# Nanobody recognition of alkyl hydroperoxide reductase C

The target is bacterial alkyl hydroperoxide reductase C, and the binder is a nanobody. All structures and binding outcomes below are computed, not measured, so experiments could tell a different story. Residues are numbered sequentially along each chain.

Target sequence: MSRSQTVINGIIIPSEWNEKGEIQNIAIVTFDEDTFLISRNNHAKTLMNSLRKTVTLSGKVSMKGIRKEICISKFQIHEP

Starting nanobody, the first template: QVQLQESGGGLVQAGDSLRLSCAASGRTFGINEMGWFRQAPGKEREFVAASNRGTDYADSVKGRFTISRNNAKNTVYLQMNSLKPEDTAVYYCVALRFEYRGGTYVLDLSLYWGQGTQVTVSS

Predicted structure:
């Protein structure tokens, strides 16, 4: 059985920025109270242009310390 | 850790104006962005406006809505002009808080949400 993908709906927000004010990393926040850090990859780079938008992510979830992290396989940006 | 309280919602006619307010309390040091989302019946929550080092707006409200912020009071305002029935929604205040750690600013926990305030625009 292949490793299952997790599907997450939520809002893209910045999760880290440097002293120059540049966004270094992003996260997704669900409407249920969960926050997932987003692993850096080409999908994450694209989603840095989609701050505050609602997206659906599919990917592999792991733990990074006490925080959940998703490595994105696919995404879809919503337009309300 | 951060509590957000909205006010200023109500029932108005198309073409009218309203001003929403949202005050943050609790651990407000480190809030670098405050803003507004809205949710119409049967629709997903959508971004409306944000204030950080600058301002940003959803395309649907540009030119009609203005966000402003009083940092001393940790309060954000949304002036909504030329209201349309399509603006009918619950408006939620949001805040992002960061802590300095290891040379960068890292998201505290999550996006903080207010309880929402209803805006109804009748035709």

## Glu33 and the CDR3 loop

The first trial combines E33Q in CDR1 with G103N and L107N in CDR3. The variant is likely to bind the target far less avidly than the template, by the model's prediction. In the template, binder Glu33 forms a salt bridge with target Arg52, Gly103 lightly touches Glu19, and Leu107 packs against Ile13 and Ser15 while pairing backbone to backbone with Ser15. The model cannot place the variant reliably, so its new contacts are unreadable. One plausible factor is that glutamine, though close to glutamate in size, has no charge to offer Arg52. The template stays as it was.

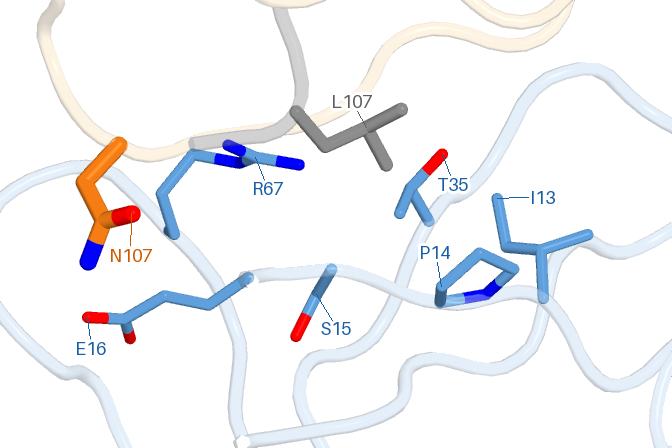
Close-up of L107N laid onto the template's pose, with the old side chain gray, the new one orange and target residues Ile13, Pro14, Ser15, Glu16, Thr35 and Arg67 blue. Throughout, dashed lines are the polar contacts of just the one model drawn; the discussion ignores those that don't recur across predictions.

The second trial brings together E33D in CDR1 and Y105I and S110L in CDR3. Modeling suggests that, upon these changes, the binder loses much of its affinity for the target. Tyr105 had paired with Trp17 through the backbone and packed on Trp17 and Glu19 of the target, and Ser110 had hydrogen-bonded to Thr35. The predicted complex is too uncertain to show what replaces them. Aspartate keeps the negative charge of Glu33 but is shorter, so it may reach Arg52 less well. The template is kept.

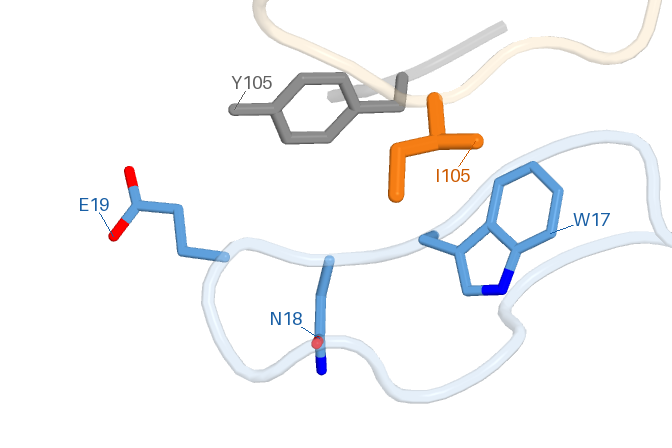
Close-up of Y105I with target residues Trp17, Asn18 and Glu19.

The third trial pairs E33F with L107V. Relative to the template, predicted binding deteriorates sharply. Both positions make direct contacts in the template: Glu33 with target Arg52, and Leu107 with Ile13 and Ser15. No trustworthy arrangement emerges for the variant. Phenylalanine is uncharged and cannot form the salt bridge, which may contribute, while valine keeps position 107 hydrophobic but smaller. The template does not change.

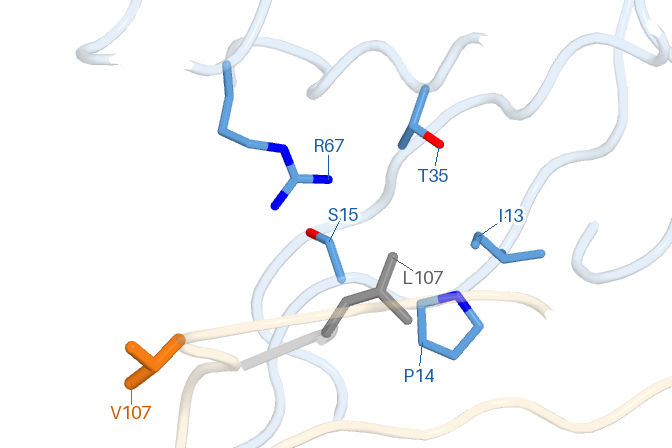
Close-up of L107V laid onto the template's pose, with target residues Ile13, Pro14, Ser15, Thr35 and Arg67.

## The CDR3 tyrosines and the CDR2 residues near Arg52

The fourth trial makes two changes in CDR3, Y100T and Y105R. The variant is likely to bind the target less avidly than the template, according to the prediction. Tyr100 had hydrogen-bonded to and packed on target Glu19, and Tyr105 had engaged Trp17 and Glu19. Neither replacement holds a lasting contact. Binder Val106 gains packing on Ser15 and Trp17, and Arg45 gains a backbone hydrogen bond to Thr54, but Leu96 and Phe98 lose contacts with Ile13, Pro14 and Ser15. The loss of two aromatic side chains may explain part of the decline. The template remains in place.

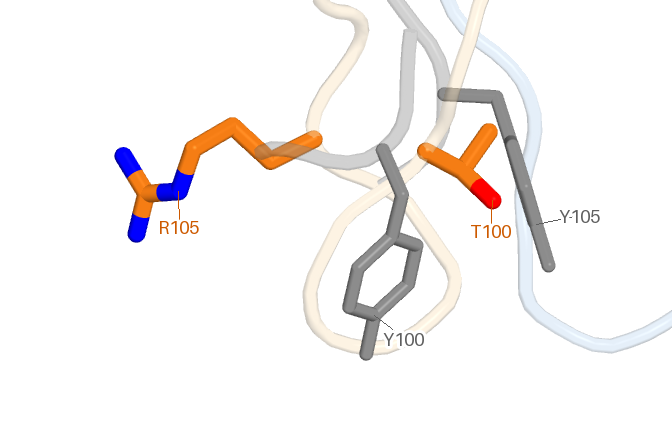
Close-up of Y105R and Y100T, with the old binder laid onto the new pose and no target residue close enough to be drawn.

The fifth trial joins E33L in CDR1, N52Y in CDR2 and G103L in CDR3. Modeling suggests that, upon these changes, the binder loses a large share of its affinity for the target. Asn52 only grazes target Arg52 in the template, as Gly103 does Glu19, so Glu33 is the one strong contact altered. The variant's own contacts cannot be read with confidence. Leucine has no charge to pair with Arg52, a likely handicap, though the larger side chains at 52 and 103 may also matter. The template carries on unaltered.

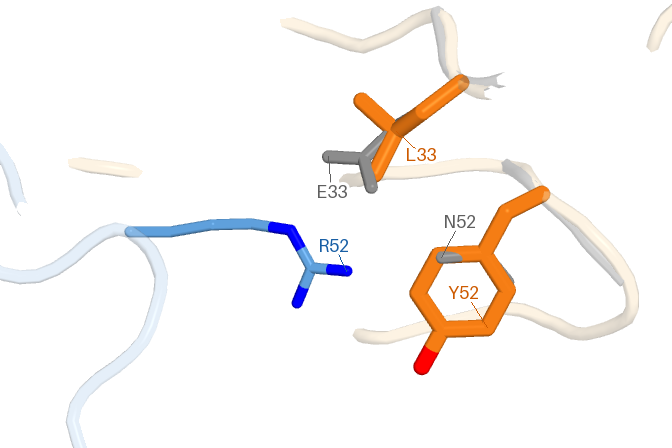
Close-up of N52Y and E33L laid onto the template's pose, with target residue Arg52.

The sixth trial alters CDR2 alone, with A50V and N52I. Relative to the template, predicted binding deteriorates greatly. Ala50 packs on target Arg52, and Asn52 lies at the edge of the same residue. The model offers no dependable pose for the pair. Both new side chains are bulkier than a small contact surface beside Arg52 may tolerate, but the trial does not separate them. The template is retained.

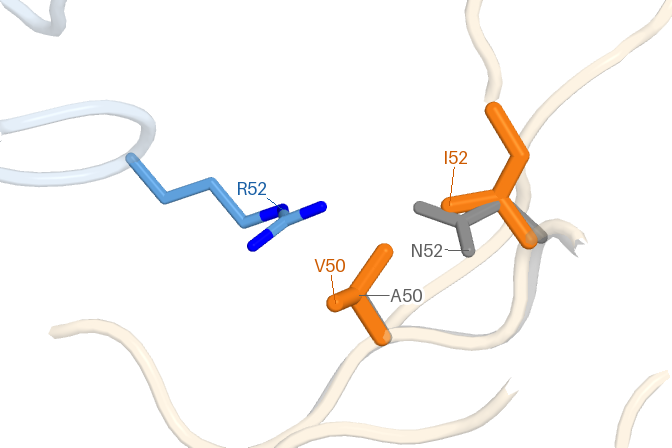
Close-up of A50V and N52I laid onto the template's pose, with target residue Arg52.

## Arg53 and the middle of CDR3

The seventh trial combines R53K in CDR2 with D108Y in CDR3. The variant is likely to bind the target far less avidly than the template, the model predicts. Arg53 makes only light contact with target Lys20 and Gly21, and Asp108 makes equally light contact with Arg67. The placement of the variant is unreliable. Lysine preserves the positive charge at 53, whereas tyrosine removes a negative charge near Arg67, which may be the costlier exchange. The template is unchanged.

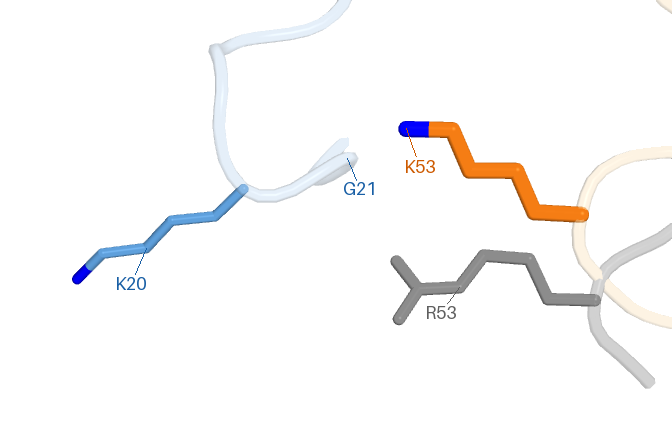
Close-up of R53K with target residues Lys20 and Gly21.

The eighth trial introduces R53L in CDR2 together with Y100R and L107K in CDR3. Modeling suggests that, upon these changes, the binder loses affinity for the target. The predicted pose shifts: Leu53 and Lys107 hold no lasting contact, and Arg100 only brushes Trp17. Binder Leu109 now packs on Ile13 and Ser15, and Glu44 on His78, but Ala50 leaves Arg52 and Phe98 leaves Pro14 and Ser15. A charged lysine is probably a poor substitute for leucine beside nonpolar Ile13. The template is not replaced.

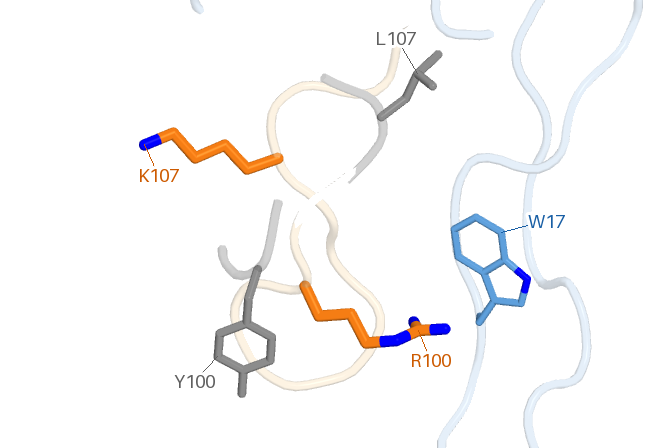
Close-up of L107K and Y100R, with the old binder laid onto the new pose and target residue Trp17 drawn.

The ninth trial changes two CDR3 residues, T104V and L107I. Relative to the template, predicted binding deteriorates. Thr104 had hydrogen-bonded to and packed on target Glu16; Val104 does neither, and Ile107 merely skims Arg67. Leu109 gains Ile13 and Leu96 gains Trp17, but Leu96 gives up Ile13, Phe98 gives up Pro14, and Tyr100 loses its hydrogen bond to Glu19. Valine's side chain cannot hydrogen-bond, which probably explains the lost bond to Glu16, though not necessarily the whole outcome. The template stands.

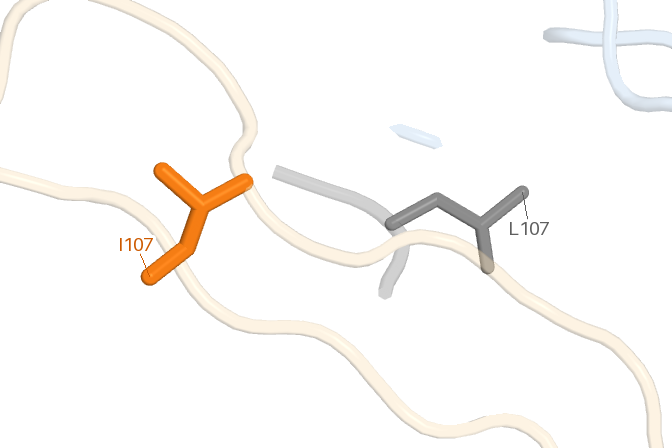
Close-up of L107I, with the old binder laid onto the new pose and no target residue close enough to be drawn.

The tenth trial revisits the same two positions with T104P and L107Y. The variant is likely to bind the target far less avidly than the template, on the computed ranking. The template's contacts are those just described: Thr104 with Glu16, and Leu107 with Ile13 and Ser15. What the new residues do is unclear, because the model settles on no reliable pose. Proline stiffens a backbone, and that may disturb the loop; the larger tyrosine could add to the problem. The template is carried forward intact.

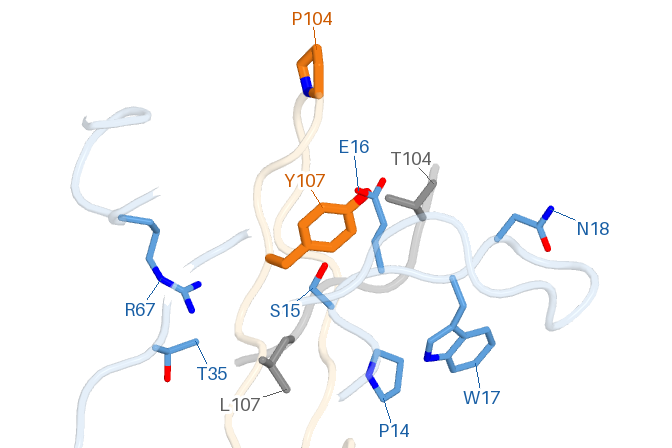
Close-up of L107Y and T104P laid onto the template's pose, with target residues Pro14, Ser15, Glu16, Trp17, Asn18, Thr35 and Arg67.

The eleventh trial pairs Y100T with T104I, both in CDR3. Modeling suggests that, upon these changes, the binder loses affinity for the target. Thr100 no longer holds Glu19, and Ile104 makes only faint contact with Glu16, Trp17 and Asn18. Leu107 gains a backbone hydrogen bond to target Arg67, evidently without compensating. Threonine lacks the aromatic surface of Tyr100, a possible reason for the decline. The template remains the same.

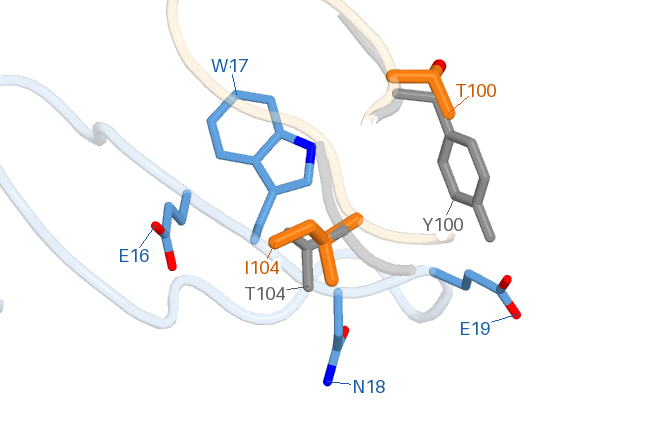
Close-up of T104I and Y100T with target residues Glu16, Trp17, Asn18 and Glu19.

## The CDR2 edge and the end of CDR3

The twelfth trial places R53E in CDR2 alongside L111V near the end of CDR3. Relative to the template, predicted binding improves. Glu53 gives up the light contact with Lys20 and Gly21, while Val111 still packs on target Val29. Leu107 gains a backbone hydrogen bond to Arg67, and Leu109 now packs on Ile66 and Arg67. In exchange, Ser110 loses its hydrogen bond to Thr35 and Trp113 its packing on Ile11. Valine stays hydrophobic in less space, which may suit Val29, but the two changes are not separated. This variant, with Glu53 and Val111, becomes the template.

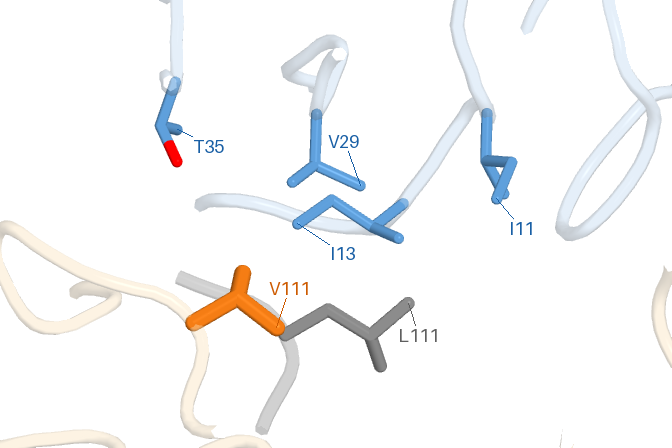
Close-up of L111V with target residues Ile11, Ile13, Val29 and Thr35.

The thirteenth trial adds E33Y in CDR1, N52A in CDR2 and L107I in CDR3. The variant is likely to bind the target far less avidly than the template, the model predicts. At stake are the Glu33 salt bridge with Arg52, the slight touch of Asn52 on that residue, and the contacts of Leu107 with Ile13, Ser15 and Arg67. None can be traced in the variant, whose pose is uncertain. Tyrosine, like the other uncharged residues tried at 33, cannot make the salt bridge, a probable part of the loss. The template holds.

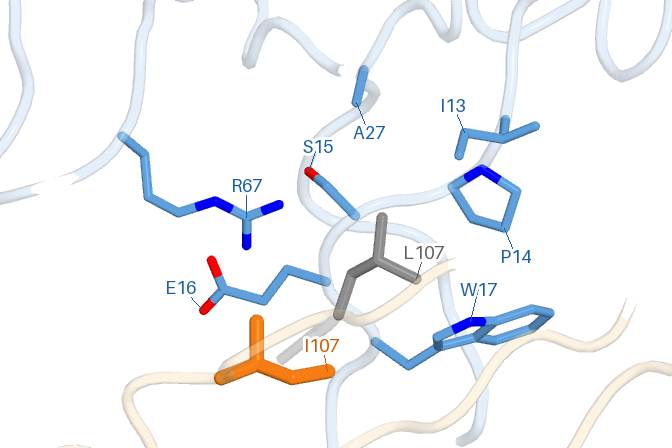
Close-up of L107I laid onto the template's pose, with target residues Ile13, Pro14, Ser15, Glu16, Trp17, Ala27 and Arg67.

The fourteenth trial combines N32R in CDR1 with L96F and V111I in CDR3. Modeling suggests that, upon these changes, the binder loses a great deal of affinity for the target. Arg32 touches Trp17 as lightly as Asn32 did. Phe96 keeps Ile13 but drops Pro14, and Ile111 exchanges Val29 for Thr35. Elsewhere, Phe98 leaves Pro14, Tyr105 stops packing on Trp17, and Leu107 leaves Ile13. The added bulk at 96 and 111 may displace the loop. The template is preserved.

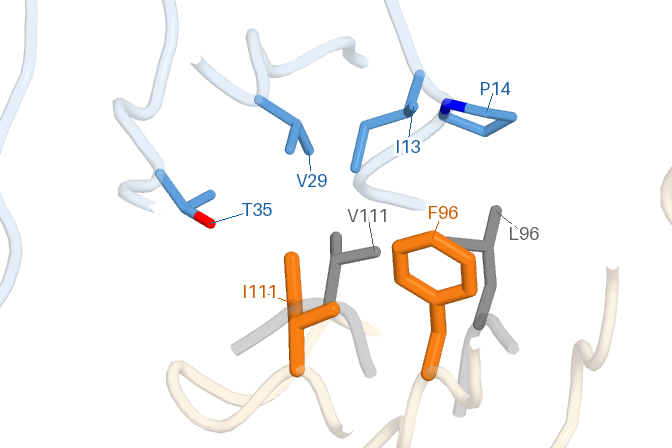
Close-up of V111I and L96F with target residues Ile13, Pro14, Val29 and Thr35.

## From residue 104 to residue 109

The fifteenth trial makes the CDR3 changes Y105R and L109A. Relative to the template, predicted binding deteriorates. Arg105 keeps the backbone pairing and packing with Trp17 but not the packing on Glu19. Ala109 only lightly touches Thr35 and Arg67, where Leu109 had packed on Ile66 and Arg67. Leu107 gains Trp17, while Phe98 loses Pro14 and Ser15 and Tyr100 loses its hydrogen bond to Glu19. Alanine's smaller side chain offers less packing surface, though the contacts do not settle the cause. The template is left alone.

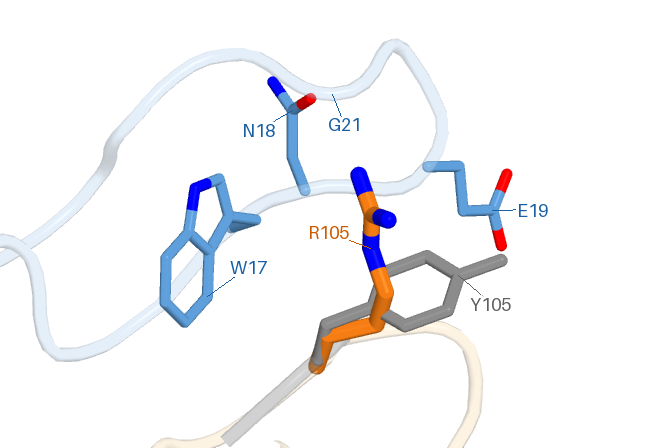
Close-up of Y105R with target residues Trp17, Asn18, Glu19 and Gly21.

The sixteenth trial repeats Y105R and L109A and adds T104G. The variant is likely to bind the target more avidly than the template, by prediction. The pose shifts. Gly104 abandons Glu16, but Arg105 packs on Trp17, Asn18 and Glu19 and keeps its backbone pairing with Trp17, and Ala109 forms backbone hydrogen bonds to Thr35 and Arg67. Leu96 loses Ile13 and Pro14. Only T104G separates this variant from the preceding one, so glycine accounts for the reversal in this setting, perhaps by making the loop more flexible. The template now also carries Gly104, Arg105 and Ala109.

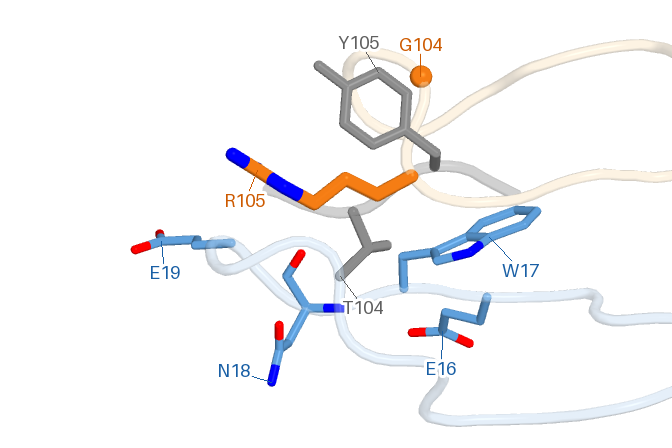
Close-up of Y105R and T104G with target residues Glu16, Trp17, Asn18 and Glu19.

## The Asp56 salt bridge and the CDR3 flank

The seventeenth trial joins D56N in CDR2 with R105H in CDR3. Modeling suggests that, upon these changes, the binder loses most of its advantage, with affinity for the target falling far below the template's. Asp56 forms a salt bridge with target Arg52, and Arg105 spans Trp17, Asn18 and Glu19. The variant's pose is too doubtful to interpret. Asparagine is neutral and cannot maintain the salt bridge, a likely contributor. The template is not altered.

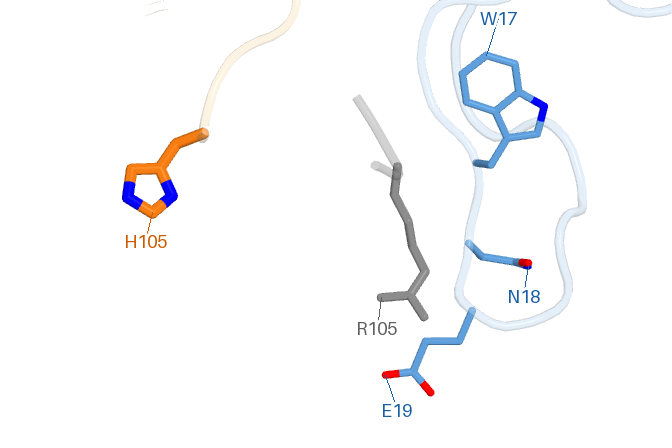
Close-up of R105H laid onto the template's pose, with target residues Trp17, Asn18 and Glu19.

The eighteenth trial unites A50Y in CDR2 with D108E and V111H in CDR3. Relative to the template, predicted binding deteriorates severely. Ala50 lies lightly against Arg52, Asp108 forms a salt bridge with Arg67, and Val111 packs on Val29 and the target's own Glu33. No secure pose shows what becomes of these contacts. Glutamate retains the charge at 108, so the much larger tyrosine at 50 or the polar histidine at 111 may be more disruptive. The template again stays.

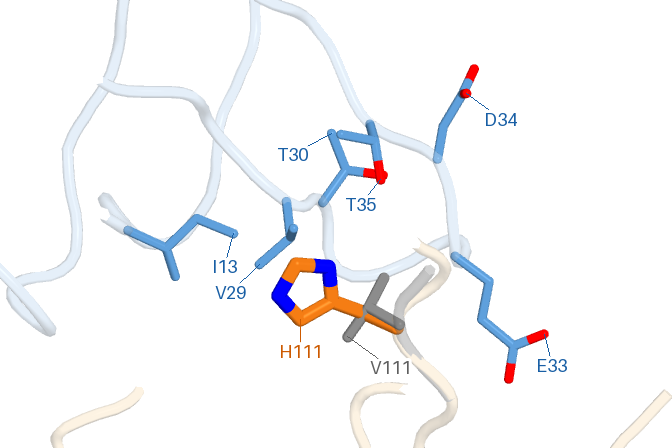
Close-up of V111H laid onto the template's pose, with target residues Ile13, Val29, Thr30, Glu33, Asp34 and Thr35.

The best design overall is therefore the variant from the sixteenth trial, predicted to bind far better than the starting nanobody. It carries R53E, T104G, Y105R, L109A and L111V.

Final nanobody: QVQLQESGGGLVQAGDSLRLSCAASGRTFGINEMGWFRQAPGKEREFVAASNEGTDYADSVKGRFTISRNNAKNTVYLQMNSLKPEDTAVYYCVALRFEYRGGGRVLDASVYWGQGTQVTVSS

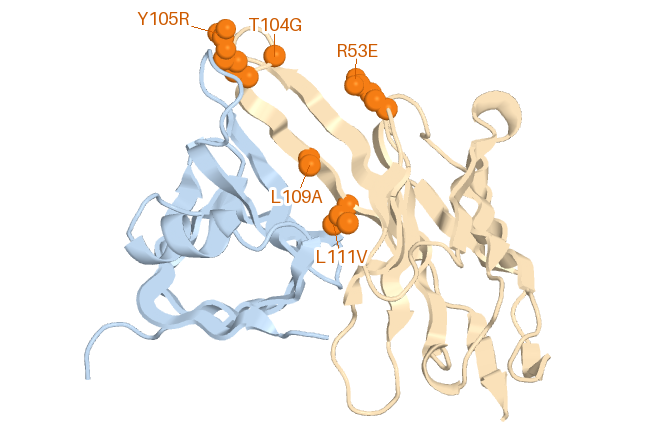
The whole final complex, with the target pale blue, the binder pale orange and the side chains that differ from the start shown as orange spheres.

## What this target favors in a binder

The predictions favor negative charge facing target Arg52, supplied by Glu33 and Asp56. Five replacements at 33, including the shorter aspartate, all accompany large predicted losses, as does the single neutral replacement at 56, though never in isolation. Small Ala50 and Asn52 sit beside this site, and every substitution tried there falls in a much weaker variant, so added bulk is best avoided.

In CDR3, Leu107 merits keeping: polar, charged, aromatic and other branched side chains all appear in weaker designs. Next to it, Arg105 works alongside Gly104 and Ala109, but not without the glycine; valine, isoleucine and proline at 104 bring no gain in their own combinations. Asp108 offers a negative charge to Arg67. At 111, a compact hydrophobic valine is favored over isoleucine or histidine, with the caveat that other changes came along each time. Glu53 belongs to an improved pair, but its own share is unknown.

The framework also contributes, through Phe37, Glu44, Arg45, Phe47 and Trp113, none of which is varied here. Overall, the predictions favor preserving the acidic contacts to Arg52 and the hydrophobic CDR3 core, and testing changes to the loop around 104 in combination, since their effects depend on one another.